User: What surface of KhpA, an RNA-binding protein from Clostridia, does this nanobody cover?

Target: MADLNKLLTDISRSIVDDPDGVTVTEISNENGTVCFELNVSENDVGKVIGRHGRIAKAIRMVMKAAASTEGKRVSVDIR

Starting nanobody: QVQLQESGGGLVQAGGSLRLSCAASGSISDPNVEGWYRQAPGKLRELVAAILVNKFIYYADSVKGRFTISRDNAKNTVYLQMNSLKAEDTAVYYCNAYLEYGDDDGDYWGQGTQVTVSS

Co-folded model of the target and the binder:
């Protein structure tokens, strides 16, 4: 089974210039919904968000698919 | 105008293989995500495999070890190699891409290609 924290961490580290600046924090896990806070280095925020939010949407699409196979919902807050 | 066209579907015996192709026409700048979805009769469409920013690859648990997604940047084509096919893989397969194209940025979908796996 996918560890959702590990999945989000792995995706983010593959996208940014500073993988060591990536942290993923589970900020809540209630009623089948897991909420993560994603932090990256200052210069990497734009890479994770992407033009018009397209990278952030792509990340959320994959996290949604992985969470669904575990019967869960997921939310990602990018800081 | 970006268009996605799937090919390679068909009828195959269980245990067999198929290779799906998804060719994109039009201008593509920086790819964000490209993926394959499938929808069986009476079921919701599900993500099968995806490539994020030409680096990270995701597979649904049901296809891991059997399916391989890849991209040929020169041909602007994404492939799904499907091995060890099972009856449960029977579905219409759709490719999806998140493309940047001037004012037409967004999600693009192909029309789908039928894959039928007989027992």
């Amino acid at each position: 089974m996918a560890d959702l924290n590990k999945l989000l961490t792995d995706i983010s580290r593959s996208i940014v210039d500073d993988p060591d600046g990536v942290t993923v924090t589970e900020i809540s896990n209630e009623n089948g919904t897991v909420c993560f806070e994603l932090n990256v280095s200052e210069n990497d925020v734009g890479k994770v968000i992407g033009r018009h939010g397209r990278i952030a949407k792509a990340i959320r699409m994959v996290m949604k698919a992985a969470a669904s196979t575990e019967g869960k919902r997921v939310s990602v807050d990018i800081r | 105008q970006v268009q996605l066209q799937e090919s390679g579907g068909g009828l195959v015996q269980a245990g067999g293989s198929l290779r799906l192709s998804c060719a994109a026409s039009g201008s593509i700048s920086d790819p964000n995500v490209e993926g394959w979805y499938r929808q069986a009769p009476g079921k919701l469409r599900e993500l099968v495999a995806a490539i994020l920013v030409n680096k990270f690859i995701y597979y649904a648990d049901s296809v891991k070890g059997r399916f391989t997604i890849s991209r040929d940047n020169a041909k602007n084509t994404v492939y799904l190699q499907m091995n060890s096919l099972k009856a449960e893989d029977t579905a219409v397969y759709y490719c999806n891409a998140y493309l940047e194209y001037g004012d037409d940025d967004g999600d693009y979908w192909g029309q789908g290609t039928q894959v039928t796996v007989s027992s």

Advisor: It covers a largely hydrophobic helical face, including target L7, I11, I55, A58, V62 and A65, bordered by the basic R51, R54 and K57. The nanobody's CDR2 lies over the hydrophobic part, and CDR3 meets the basic edge. Numbering is sequential along each chain, not by an antibody scheme. All structures and binding effects here are computed predictions, not measurements.

User: Would swapping the starting design, our baseline, for the V33I variant improve binding?

Advisor: No, it is a predicted setback. V33 in CDR1 rests against target A58, whereas isoleucine only grazes it, and binder Y58 loses target A66. The extra methylene may fit poorly here.

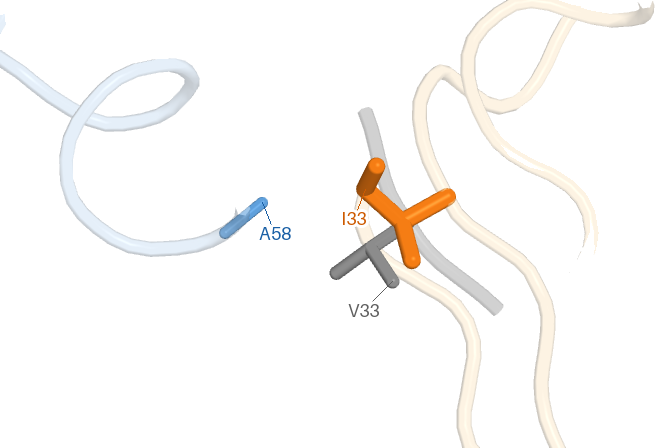
V33I beside target A58, with the old side chain gray, the new one orange and target residues blue. Throughout, dashed lines are the polar contacts of just the one model drawn; some don't hold up in repeat predictions, and the text doesn't count them.

User: Rate L52Y as positive, negative or null for affinity.

Advisor: Strongly negative, by prediction. L52 in CDR2 sits against target V62, and with tyrosine the complex has no reliable modelled arrangement. A rigid ring with a polar tip may not fit this hydrophobic spot.

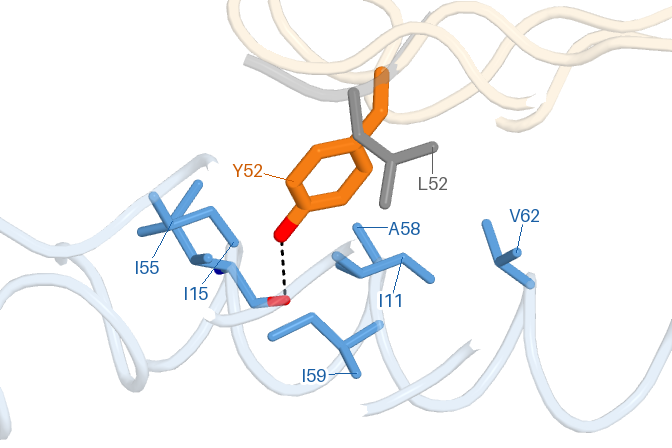
L52Y with target I11, I15, I55, A58, I59 and V62.

User: Does N96L reduce binding?

Advisor: No, predicted binding holds, although the nanobody docks differently. N96 in CDR3 only brushes target M61, and leucine finds no lasting partner, so the added hydrophobicity seems to go unused.

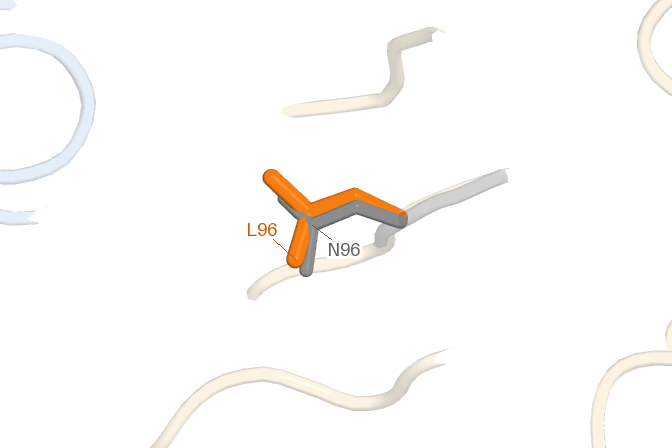
N96L, with the old binder laid onto the new pose and no target residue near enough to draw.

User: What is the expected outcome of L52M relative to the baseline?

Advisor: Likely comparable. Methionine keeps leucine's contact with target V62 and also reaches I11, A58 and I59. The pose shifts, bringing binder V33 against target M61 and V62 but parting binder Y58 from A66. A flexible hydrophobic chain seems acceptable, yet wider contact brings no clear gain, so L52 stays.

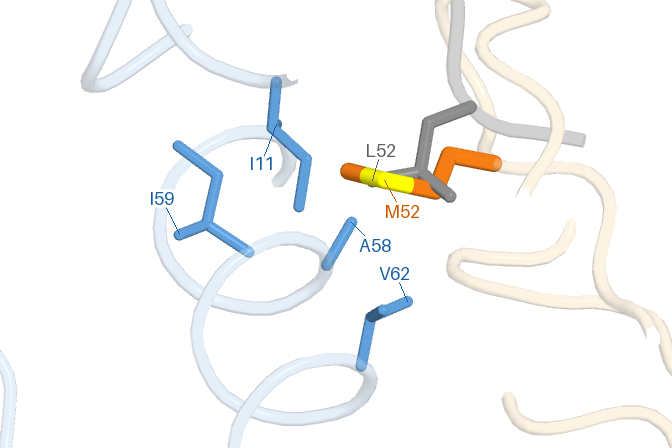
L52M with target I11, A58, I59 and V62.

User: Does the K55D variant retain, exceed or fall short of the baseline's binding?

Advisor: It is predicted to fall short. K55 in CDR2 lightly touches target S14, while aspartate holds no contact. The nanobody shifts, and although its D30 gains a salt bridge to target R54, F56 loses target L7 and D10, and Y58 loses V62. The charge reversal may unsettle CDR2 near the acidic target D10.

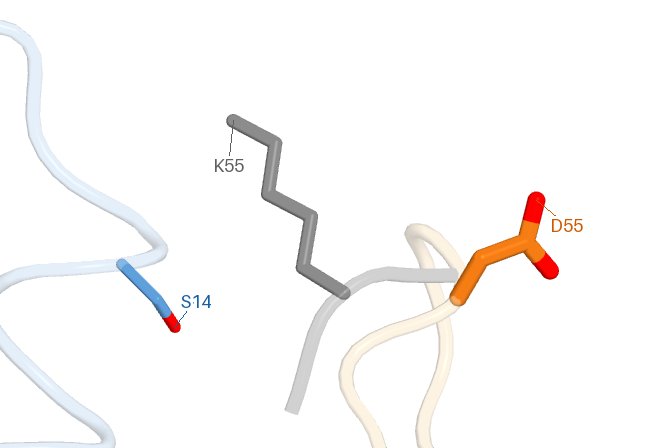
K55D beside target S14.

User: Is the L52K variant going to bind worse?

Advisor: Yes, far worse in the prediction. Leucine's contact with target V62 gives way to a complex that cannot be placed with confidence. Lysine is flexible like methionine, so the likely problem is burying a charge among hydrophobic side chains.

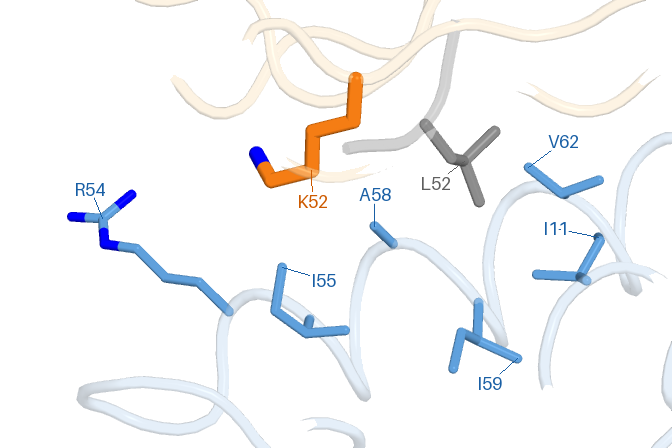
L52K with target I11, R54, I55, A58, I59 and V62.

User: Would moving to the Y58W variant be an improvement?

Advisor: No, it is a lateral change in predicted binding. Y58 in CDR2 lies against target V62 and A66, while tryptophan meets L7, D10 and I11 in a different pose. The larger ring appears to trade one patch for another, and the baseline stands.

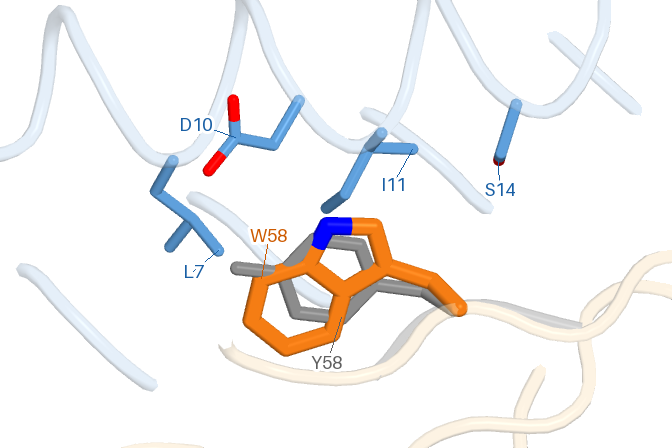
Y58W with target L7, D10, I11 and S14, the old binder laid onto the new pose.

User: Is Y98L positive, negative or null for affinity?

Advisor: Most likely positive, by a large margin. Y98 in CDR3 leans on target R54 and K57, while leucine keeps R54 and exchanges K57 for A58. Binder Y58 loses target A66, but framework residues Y37, L47 and D61 gain target M61, V62 and T69, respectively. The compact leucine may let the nanobody settle closer against the helix. This variant becomes the baseline.

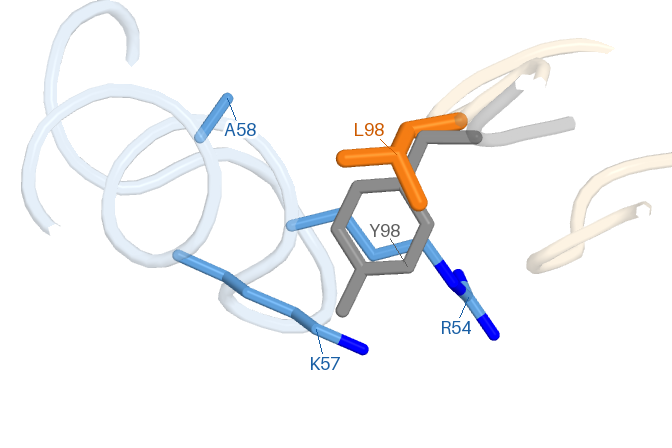
Y98L with target R54, K57 and A58.

User: Does N32F reduce binding?

Advisor: Yes, it sharply reduces predicted binding. In this baseline, N32 in CDR1 has no stable contact. Phenylalanine reaches target I15, I55 and A58, but binder F56 loses target L7, Y58 loses V62, and L98 loses A58. The ring seems to win its contacts by displacing more useful ones.

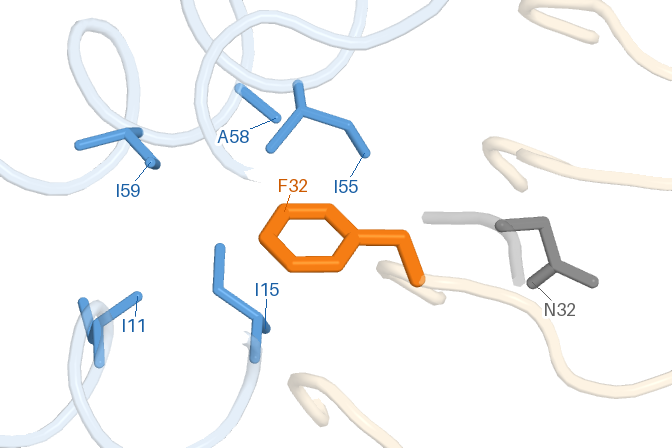
N32F with target I11, I15, I55, A58 and I59.

User: What should we expect from D107E relative to the baseline?

Advisor: Binding is likely impaired. Either acid at this CDR3 position forms a salt bridge with target K57, but with glutamate, binder E100 loses its hydrogen bond to the backbone of target G53. The longer side chain may keep the charge pairing at the expense of the loop's fit.

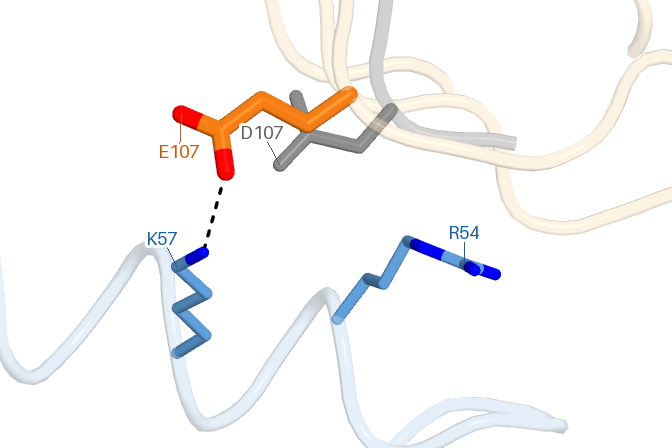
D107E with target R54 and K57.

User: Does L52V retain, exceed or fall short of baseline binding?

Advisor: It falls far short in the prediction. Leucine now touches target A58 and V62, whereas valine meets I15 instead. Binder E100 loses its hold on target H52, and binder D61 leaves T69 and sits near the like-charged target E70. Valine is probably too short to fill leucine's place.

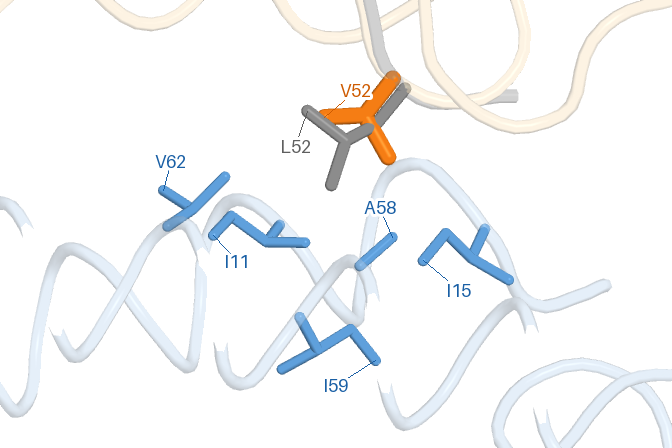
L52V with target I11, I15, A58, I59 and V62.

User: Will the V33P variant bind worse?

Advisor: No, it is expected to bind about equally. Proline keeps valine's contact with target A58 and adds I55. Binder P31 gains a backbone hydrogen bond with target R54, while E100 loses one to the R51 backbone. Given the isoleucine result, compactness seems to matter here. V33 stays.

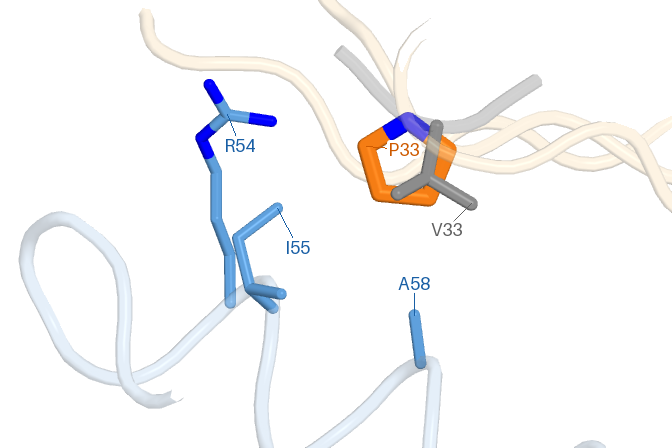
V33P with target R54, I55 and A58.

User: Would the L98N variant improve on the baseline?

Advisor: No, it is a large predicted setback. Asparagine gives up leucine's contacts with target R54 and A58 and touches M61 in a shifted pose. Binder Y37 loses that methionine, and Y58 loses target A65. Being smaller than tyrosine is evidently not enough, and the site probably needs a nonpolar side chain too.

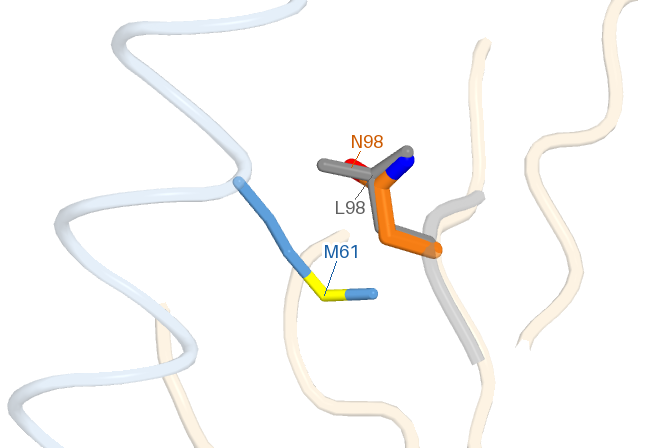
L98N with target M61, the old binder laid onto the new pose.

User: How does P31S rate for affinity: positive, negative or null?

Advisor: Positive, most likely. Neither proline nor serine at this CDR1 position keeps a contact with the target, and binder D61 loses target T69, so the contacts do not explain the gain. Serine might relax the loop's backbone. The substitution joins Y98L in the baseline.

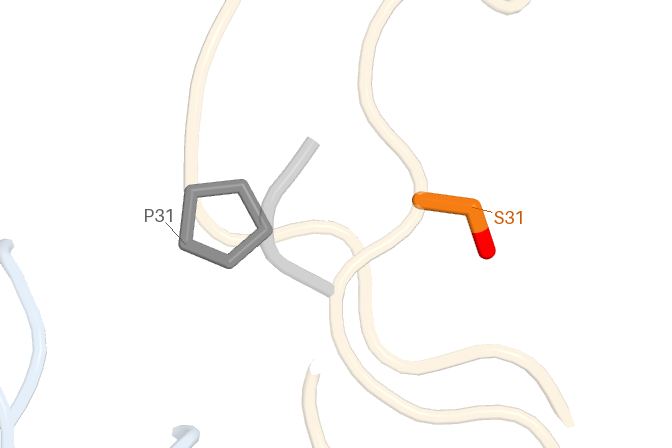
P31S, with the old binder laid onto the new pose and no target residue within drawing range.

User: Does Y58L reduce binding?

Advisor: Yes, predicted binding drops a long way. Tyrosine here lies against target V62 and A65, while leucine ends up by D10 and I11 in another pose. Tryptophan also changed the pose but was tolerated, which suggests that this position needs a broad aromatic surface.

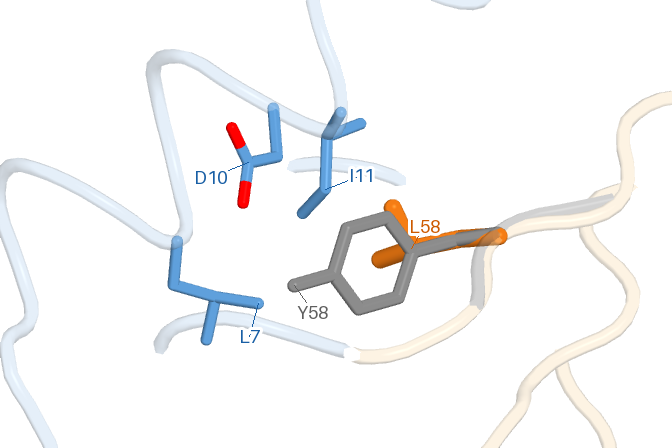
Y58L with target L7, D10 and I11, the old binder laid onto the new pose.

User: What is the expected outcome of D107G?

Advisor: Likely much impaired relative to the baseline. Glycine removes the salt bridge to target K57 and makes no contact of its own. The pose shifts, with binder Y37, L47 and V53 losing target M61, V62 and I15, respectively. Together with the glutamate result, this suggests that both aspartate's charge and its length help position the nanobody.

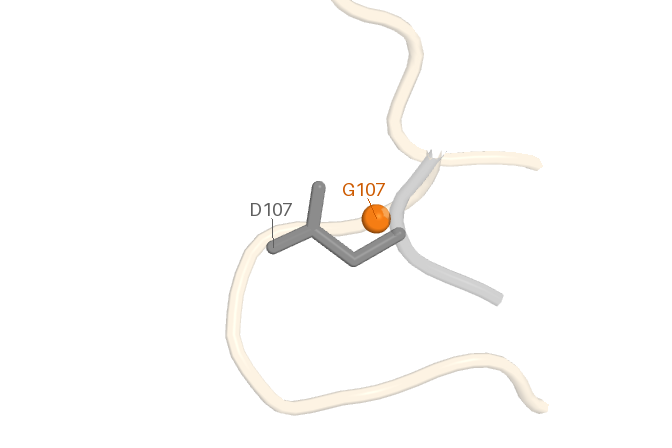
D107G, with the old binder laid onto the new pose and no target residue close enough to show.

User: Which design comes out best overall?

Advisor: The one carrying Y98L and P31S. It is predicted to bind far better than the start, with a confidently modelled interface.

Final nanobody: QVQLQESGGGLVQAGGSLRLSCAASGSISDSNVEGWYRQAPGKLRELVAAILVNKFIYYADSVKGRFTISRDNAKNTVYLQMNSLKAEDTAVYYCNALLEYGDDDGDYWGQGTQVTVSS

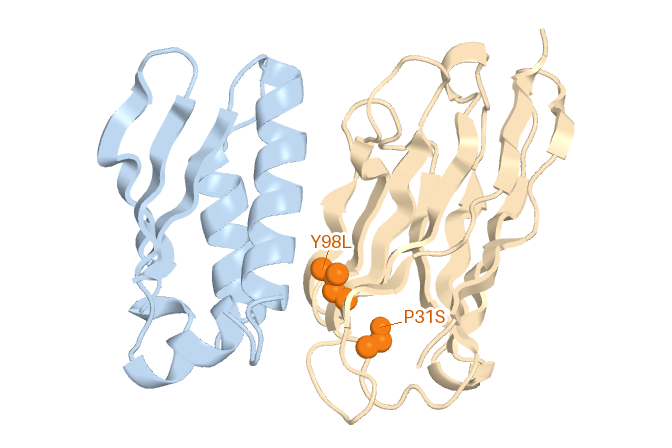
The whole final complex, with the target pale blue, the binder pale orange and side chains that differ from the start as orange spheres.

User: What does this target want from a binder?

Advisor: The predictions favor a closely fitted hydrophobic center with acidic residues alongside. In the center, they favor leucine at binder position 98 against target R54 and A58, leucine or methionine at 52 by V62, an aromatic at 58, and compact valine or proline at 33. Binder F56 covers target L7, D10, I11 and S14, while Y37 and L47 cover M61, V62 and A65, though none of these binder positions is varied here.

At the basic edge, aspartate is favored at binder 107, pairing with target K57. Binder E100 and D105, also unvaried, pair with R54, and E100 hydrogen bonds to the target backbone from R51 to R54. Serine is preferred to proline at binder 31, despite making no steady contact.

The predictions argue against tyrosine, lysine or valine at binder 52, extra bulk at 32 or 33, aspartate at 55, leucine at 58, tyrosine or asparagine at 98, and lengthening or removing the acid at 107. New contacts are worth little when they cost the fit elsewhere.